# Side-chain substitutions in a minibinder against an HK97 gp10 family phage protein

The target is a bacterial HK97 gp10 family phage protein.

Target sequence: MCSALLDYLSKYLRDVETAVRQTEDAYVERYEEEIISAWRVNLRIRIRFRKGHMLELNEAVIGDAGRPRHLGYRYHFQDEQNKLVFRYDNTLHFLGLENFPHHKHIPGKVAGVVEPSILKVIEEARRLAQ

Starting minibinder: DPDAFFALLGLYPAREYPDSVEFIIEDGGEPFIVPISREEIARFEALMAAATPEERERLRALLLRQLRLRARQAARRRRRR

In silico complex, binder last:
Amino acid sequence: MCSALLDYLSKYLRDVETAVRQTEDAYVERYEEEIISAWRVNLRIRIRFRKGHMLELNEAVIGDAGRPRHLGYRYHFQDEQNKLVFRYDNTLHFLGLENFPHHKHIPGKVAGVVEPSILKVIEEARRLAQ
Amino acid sequence: DPDAFFALLGLYPAREYPDSVEFIIEDGGEPFIVPISREEIARFEALMAAATPEERERLRALLLRQLRLRARQAARRRRRR
């Protein structure tokens, strides 16, 4: 009973699916939830927009009695020519940036960022794919 | 025995093949056929065998969600052809 009311992993997965399904002018090429354990899921999503842009969302989500947490994520968005528009990830390569390990890549630049919300990344991609 | 395993999850097989089992799952009142390999079945059985009662409830919910996602994706591909 209590775990069902406080199961933030299930809510997170539902919220992500809802946001993906509500993305207009987009086709879902991949939507996989790989079950690692009762408390861990690897999420793999690929969305193709009508004009050819592609958003790929990969992350490892751990859910316990508290909030979902990420072991790692990579949210990659590219144009119709497969060139980078942006990518958010938390690889441990940029030790000197603000907000380490979270960073954003754009052509020719990498910057530290606050950990992104997957829902806000979907919205950013949708706006840029118009 | 895939029948016994999936019966505990409320899923019943429709057809069996050497390497997979097809299950019928309802989503939104519509039936869908979802194939599950015997390798996948074995992996889920191992997860369930090692799980506490709470973990089994969570694994059941996650598995049903995964199967519904597969069913919805397969249905979309058929409509696009």

All structures here are models, so every effect on binding is a prediction rather than a measurement.

## Along binder helix 3

Trial 1 makes R79A in the starting design, which serves as the template until a variant improves on it. R79, near the end of helix 3, has no lasting contact with the target. Computed binding is essentially unchanged. A79 makes no lasting contact either, so the position probably contributes little.

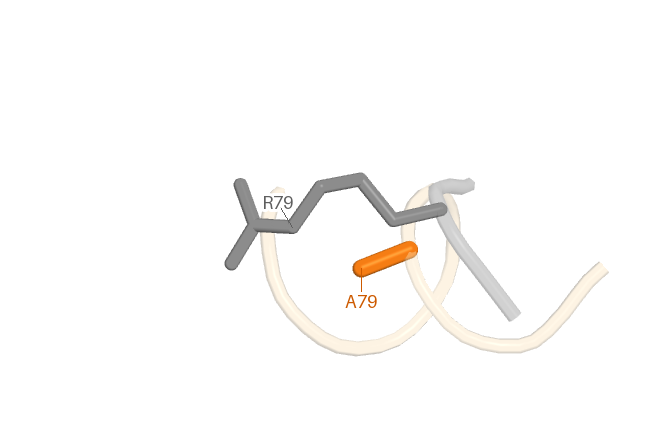
R79A, with the old side chain in gray and the new in orange; target residues, blue in the close-ups, are too distant to appear here. Only one of the repeated predictions is pictured each time, with dashes for its possible hydrogen bonds; some don't hold up in repeat predictions, and the text doesn't count them.

Trial 2 pairs L63I with Q66R. L63 grazes target I35, while Q66 packs on I35 and hydrogen-bonds to the target's E33 backbone. The pair is expected neither to help nor to hurt. I63 packs more fully on I35 and R66 reproduces the glutamine's contacts, but binder L69 loses target E17. The template stays as it is.

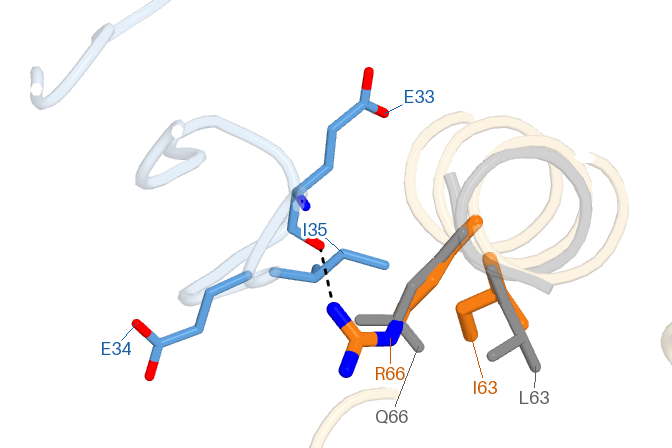
L63I and Q66R beside target E33, E34 and I35.

## Around target S37 and A38

In trial 3, L59V shortens a side chain resting on target S37 and A38. The variant is a poorer predicted binder. V59 keeps A38 but not S37, and binder E54 leaves target W39. New contacts elsewhere, including a salt bridge from binder R43 to target E34, apparently fail to compensate for the lost packing.

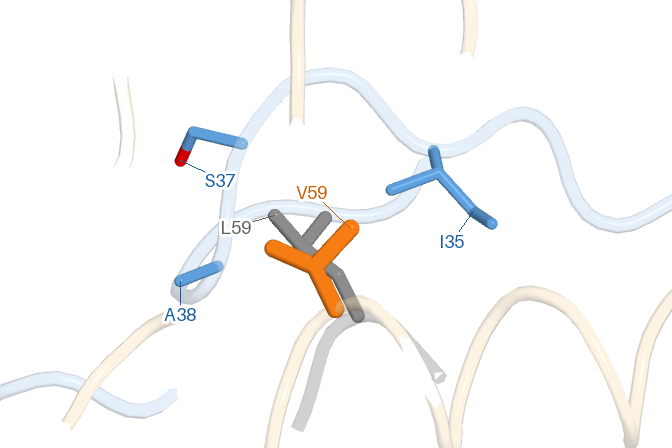
L59V with target I35, S37 and A38.

Trial 4 tests L47R on helix 2, where the leucine lightly touches target I35, I36 and S37. Computed binding goes down sharply. R47 finds no stable partner, the binder shifts, and its E54 packing and E55 hydrogen bond with target W39 disappear. A long, charged side chain probably suits this largely nonpolar spot badly.

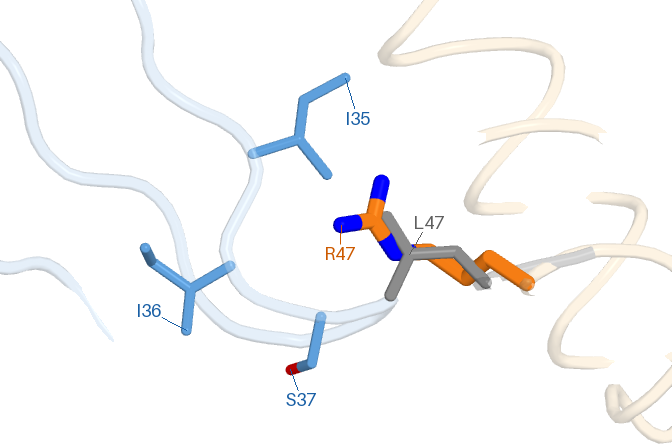
L47R near target I35, I36 and S37.

Trial 5 combines E55L and L59F. Binder E55 lies against target A38 and W39 and hydrogen-bonds to the latter, while L59 covers S37 and A38. Together the substitutions are expected to hurt greatly, and the binder cannot be placed reliably. Leucine cannot make the side-chain hydrogen bond, and phenylalanine may crowd the site, but their effects cannot be separated.

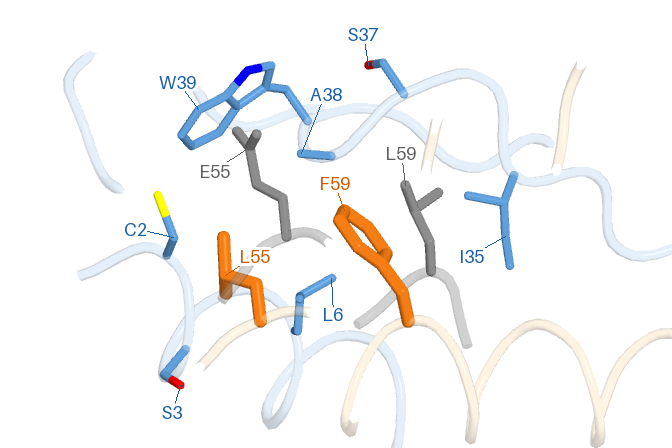
E55L and L59F with target residues including S37, A38 and W39.

## The charged contacts and target I35

Trial 6 introduces R58K and R65L. Binder R58 forms a salt bridge with target D7, hydrogen-bonds to the A38 backbone and packs on W39. R65 forms salt bridges with target E17 and E33, hydrogen-bonds to the L13 backbone and packs against L13, R14 and E33. This is a much poorer predicted binder, with no dependable placement. Lysine offers fewer hydrogen-bond donors than arginine and leucine has no charge, so either substitution could be responsible.

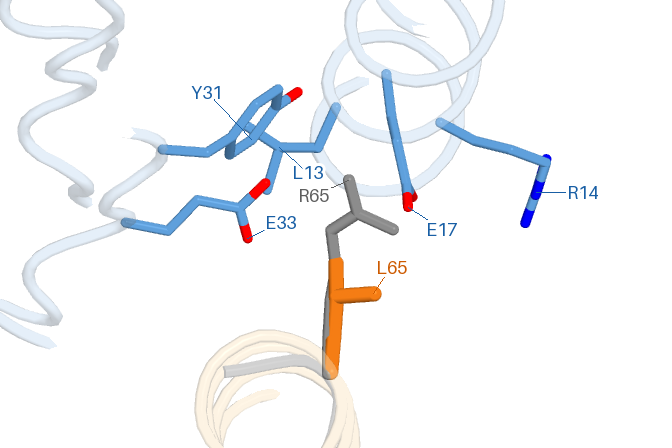
R65L overlaid on the template's pose, near target L13, R14, E17, Y31 and E33.

Trial 7 is R72V. The arginine pairs with target E17 but also sits near the like-charged target R21. Predicted binding holds level, and the template is kept. V72 has no persistent contact, while binder R68 takes over both the salt bridge and the proximity to R21, which may explain the tolerance.

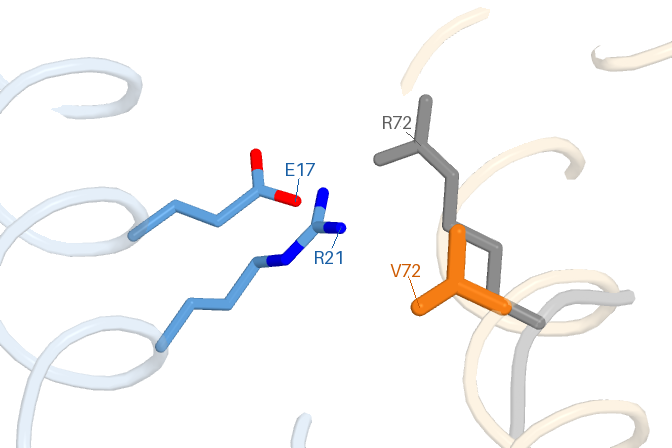
R72V facing target E17 and R21.

Trial 8 makes L47Q and L63V. Both leucines brush target I35, and L47 also reaches I36 and S37. Computed binding goes down. The replacements still touch I35 lightly, but Q47 misses S37 and binder E55 stops packing on target W39. Less nonpolar surface around I35 is a plausible cause, though neither substitution is isolated.

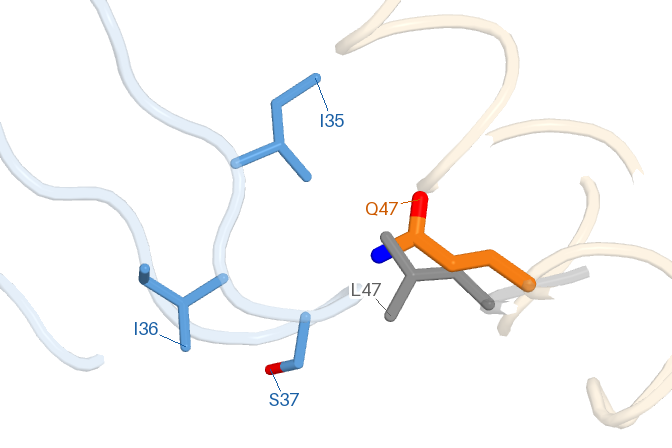
L47Q beside target I35, I36 and S37.

Trial 9 joins L63A, at the edge of target I35, with R65S, at the arginine linking target L13, E17 and E33. The result is a far poorer predicted binder whose position is uncertain. Serine is too short and uncharged to replace that network, although the alanine may contribute to the loss.

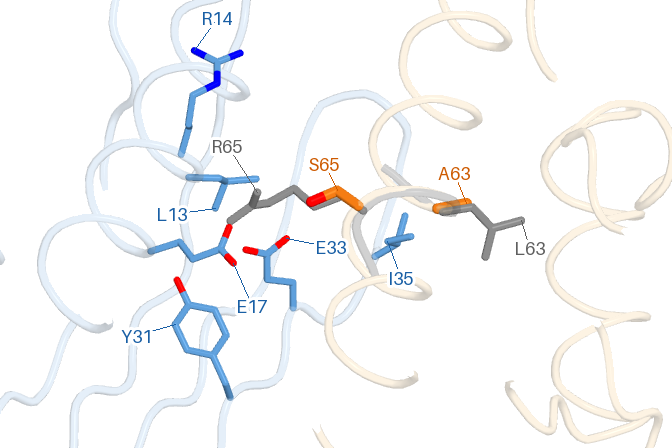
L63A and R65S overlaid on the template's pose, with target L13, R14, E17, Y31, E33 and I35.

## The A38–W39 loop and the acidic patch

Trial 10 tries L59M at the leucine lying over target S37 and A38. The substitution is expected to hurt. M59 retains both contacts, yet binder L62 loses target A38 and E54 loses W39. Since valine also falls short, leucine's particular shape may matter more than hydrophobicity alone.

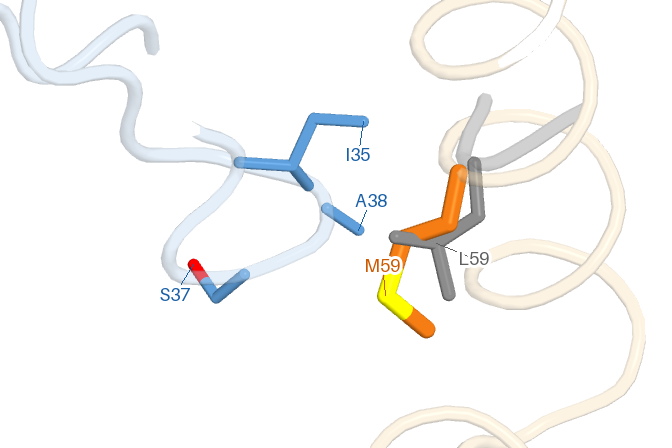
M59 in place of L59, next to target I35, S37 and A38.

Trial 11 makes R65K alone, at the residue joining target E17 and E33 to L13 and R14. Computed binding goes down. K65 preserves the salt bridges and the packing on E33, but loses the L13 backbone hydrogen bond and the packing on L13 and R14. Charge alone seems insufficient: arginine's broad, flat tip can engage the target's helix as well.

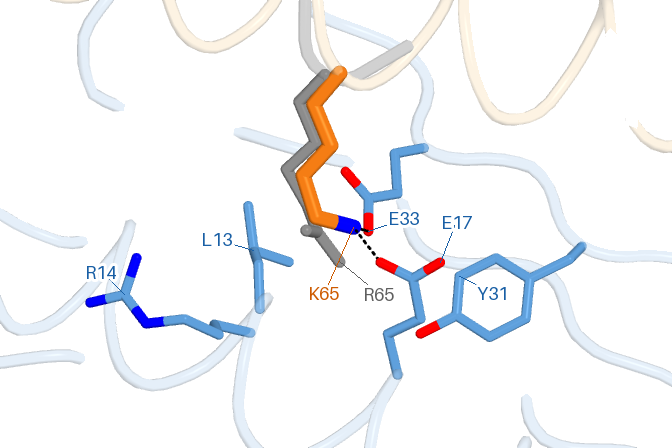
R65K among target L13, R14, E17, Y31 and E33.

In trial 12, E54Q removes the charge from a residue leaning on target W39. The variant is a comparable predicted binder and is not adopted. Q54 packs in the same way, suggesting that this contact does not need a negative charge.

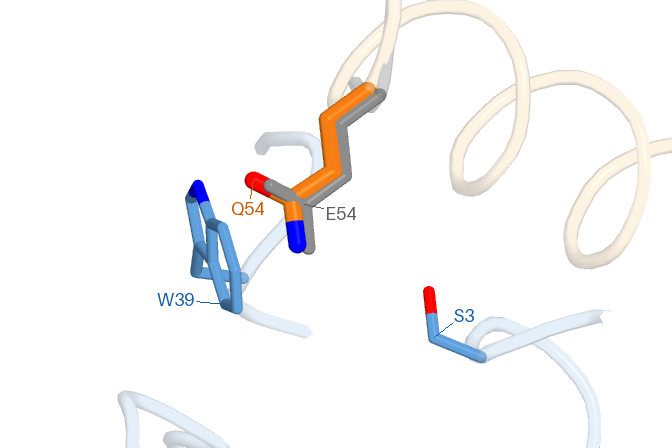
E54Q near target S3 and W39.

## Across the face from target Y31 to W39

Trial 13 tests Q73M, where the glutamine only skims target V28, E29, R30 and Y31. Computed binding goes up, and this variant becomes the template. M73 packs on target E17, R21 and Y31. Its flexible, nonpolar side chain probably fits the aromatic ring and the carbon stems of the charged residues well. That appears to outweigh lost packing between binder E55 and target W39, and between binder R65 and target E33.

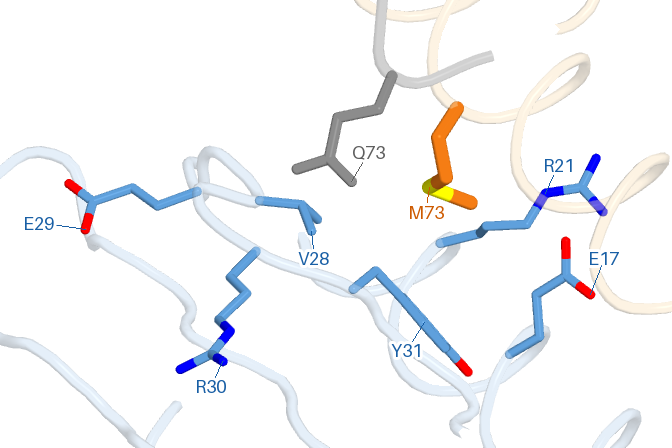
Q73M with target E17, R21 and V28 through Y31.

Trial 14 adds R43I and R76I to the new template. Binder R43 just reaches target I35, and R76 rests against target R21. The variant is a poorer predicted binder. I43 only grazes I35 and I36, I76 has no lasting contact, and the binder moves. Its E54 and E55 leave target W39, with E55 trading A38 for M1 and L6. The repositioning may explain the decline, but cannot be assigned to one substitution.

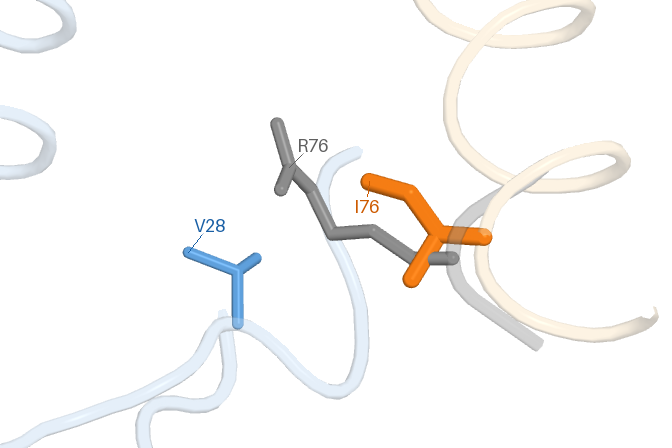
R76I near target V28, with the earlier binder overlaid on the new pose.

Trial 15 combines E55D and L62F. Binder E55 packs on target A38 and hydrogen-bonds to W39, while L62 nestles among I35, A38 and V41. Computed binding goes down steeply, and no credible pose emerges. The phenyl ring may overfill the hydrophobic site, or the shorter aspartate may miss W39.

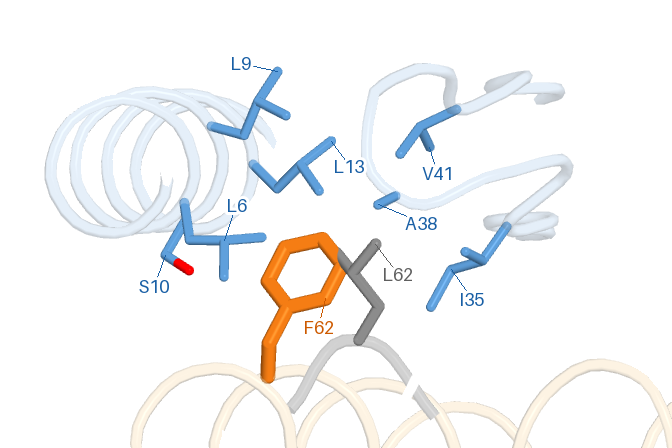
L62F among target L6, L9, S10, L13, I35, A38 and V41.

Trial 16 pairs Q66R with L69V. In this template Q66 hydrogen-bonds to the target's E33 backbone, and L69 packs on target E17, Y31 and E33. The pair is expected to help and is carried forward. R66 keeps the hydrogen bond, packs on E33 and forms a salt bridge with target E32, as does binder R70. V69 retains E17 and Y31. Binder R65 regains its E33 packing and L47 settles on target I35, although E55 loses its W39 hydrogen bond.

The smaller valine may give the arginines room around the acidic strand. Q66R made no net difference alongside L63I on the earlier template, so the credit here belongs to the pair in this setting.

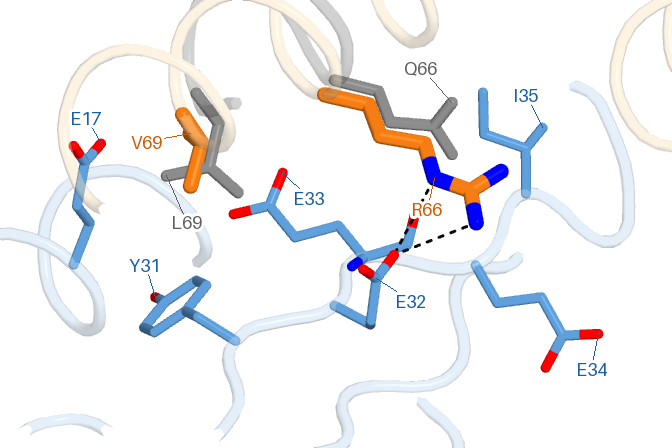
Q66R and L69V with target E17 and Y31 through I35.

## The interface as a whole

The best design carries Q66R, L69V and Q73M. It is a far better predicted binder than the starting design, and its interface is modelled with confidence.

Final minibinder: DPDAFFALLGLYPAREYPDSVEFIIEDGGEPFIVPISREEIARFEALMAAATPEERERLRALLLRRLRVRARMAARRRRRR

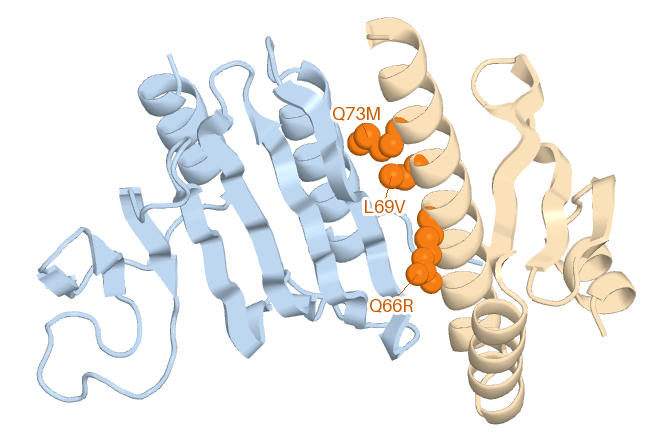
The final complex, with the target in pale blue, the binder in pale orange and side chains that differ from the start as orange spheres.

The predictions favor a binder whose helix 3 combines closely fitted nonpolar residues with arginines. Leucines at binder positions 59 and 62, supported by L47 and L63, cover the target patch from I35 to V41. Binder V69 and M73 supply nonpolar packing around target Y31.

On the polar side, the models favor arginine at binder position 65, where it reaches target E17, E33 and the L13 backbone. Binder R58 engages target D7 and the A38 backbone, R66 and R70 meet E32, and R76 and R77 hydrogen-bond to the target backbone farther along, though none of these is tested alone.

Binder positions 54, 72 and 79 appear tolerant of the substitutions tried. The predictions argue against arginine at 47, valine or methionine at 59, and even lysine at 65. With less certainty, because the evidence comes from paired substitutions, they also discourage aromatic bulk at 59 or 62.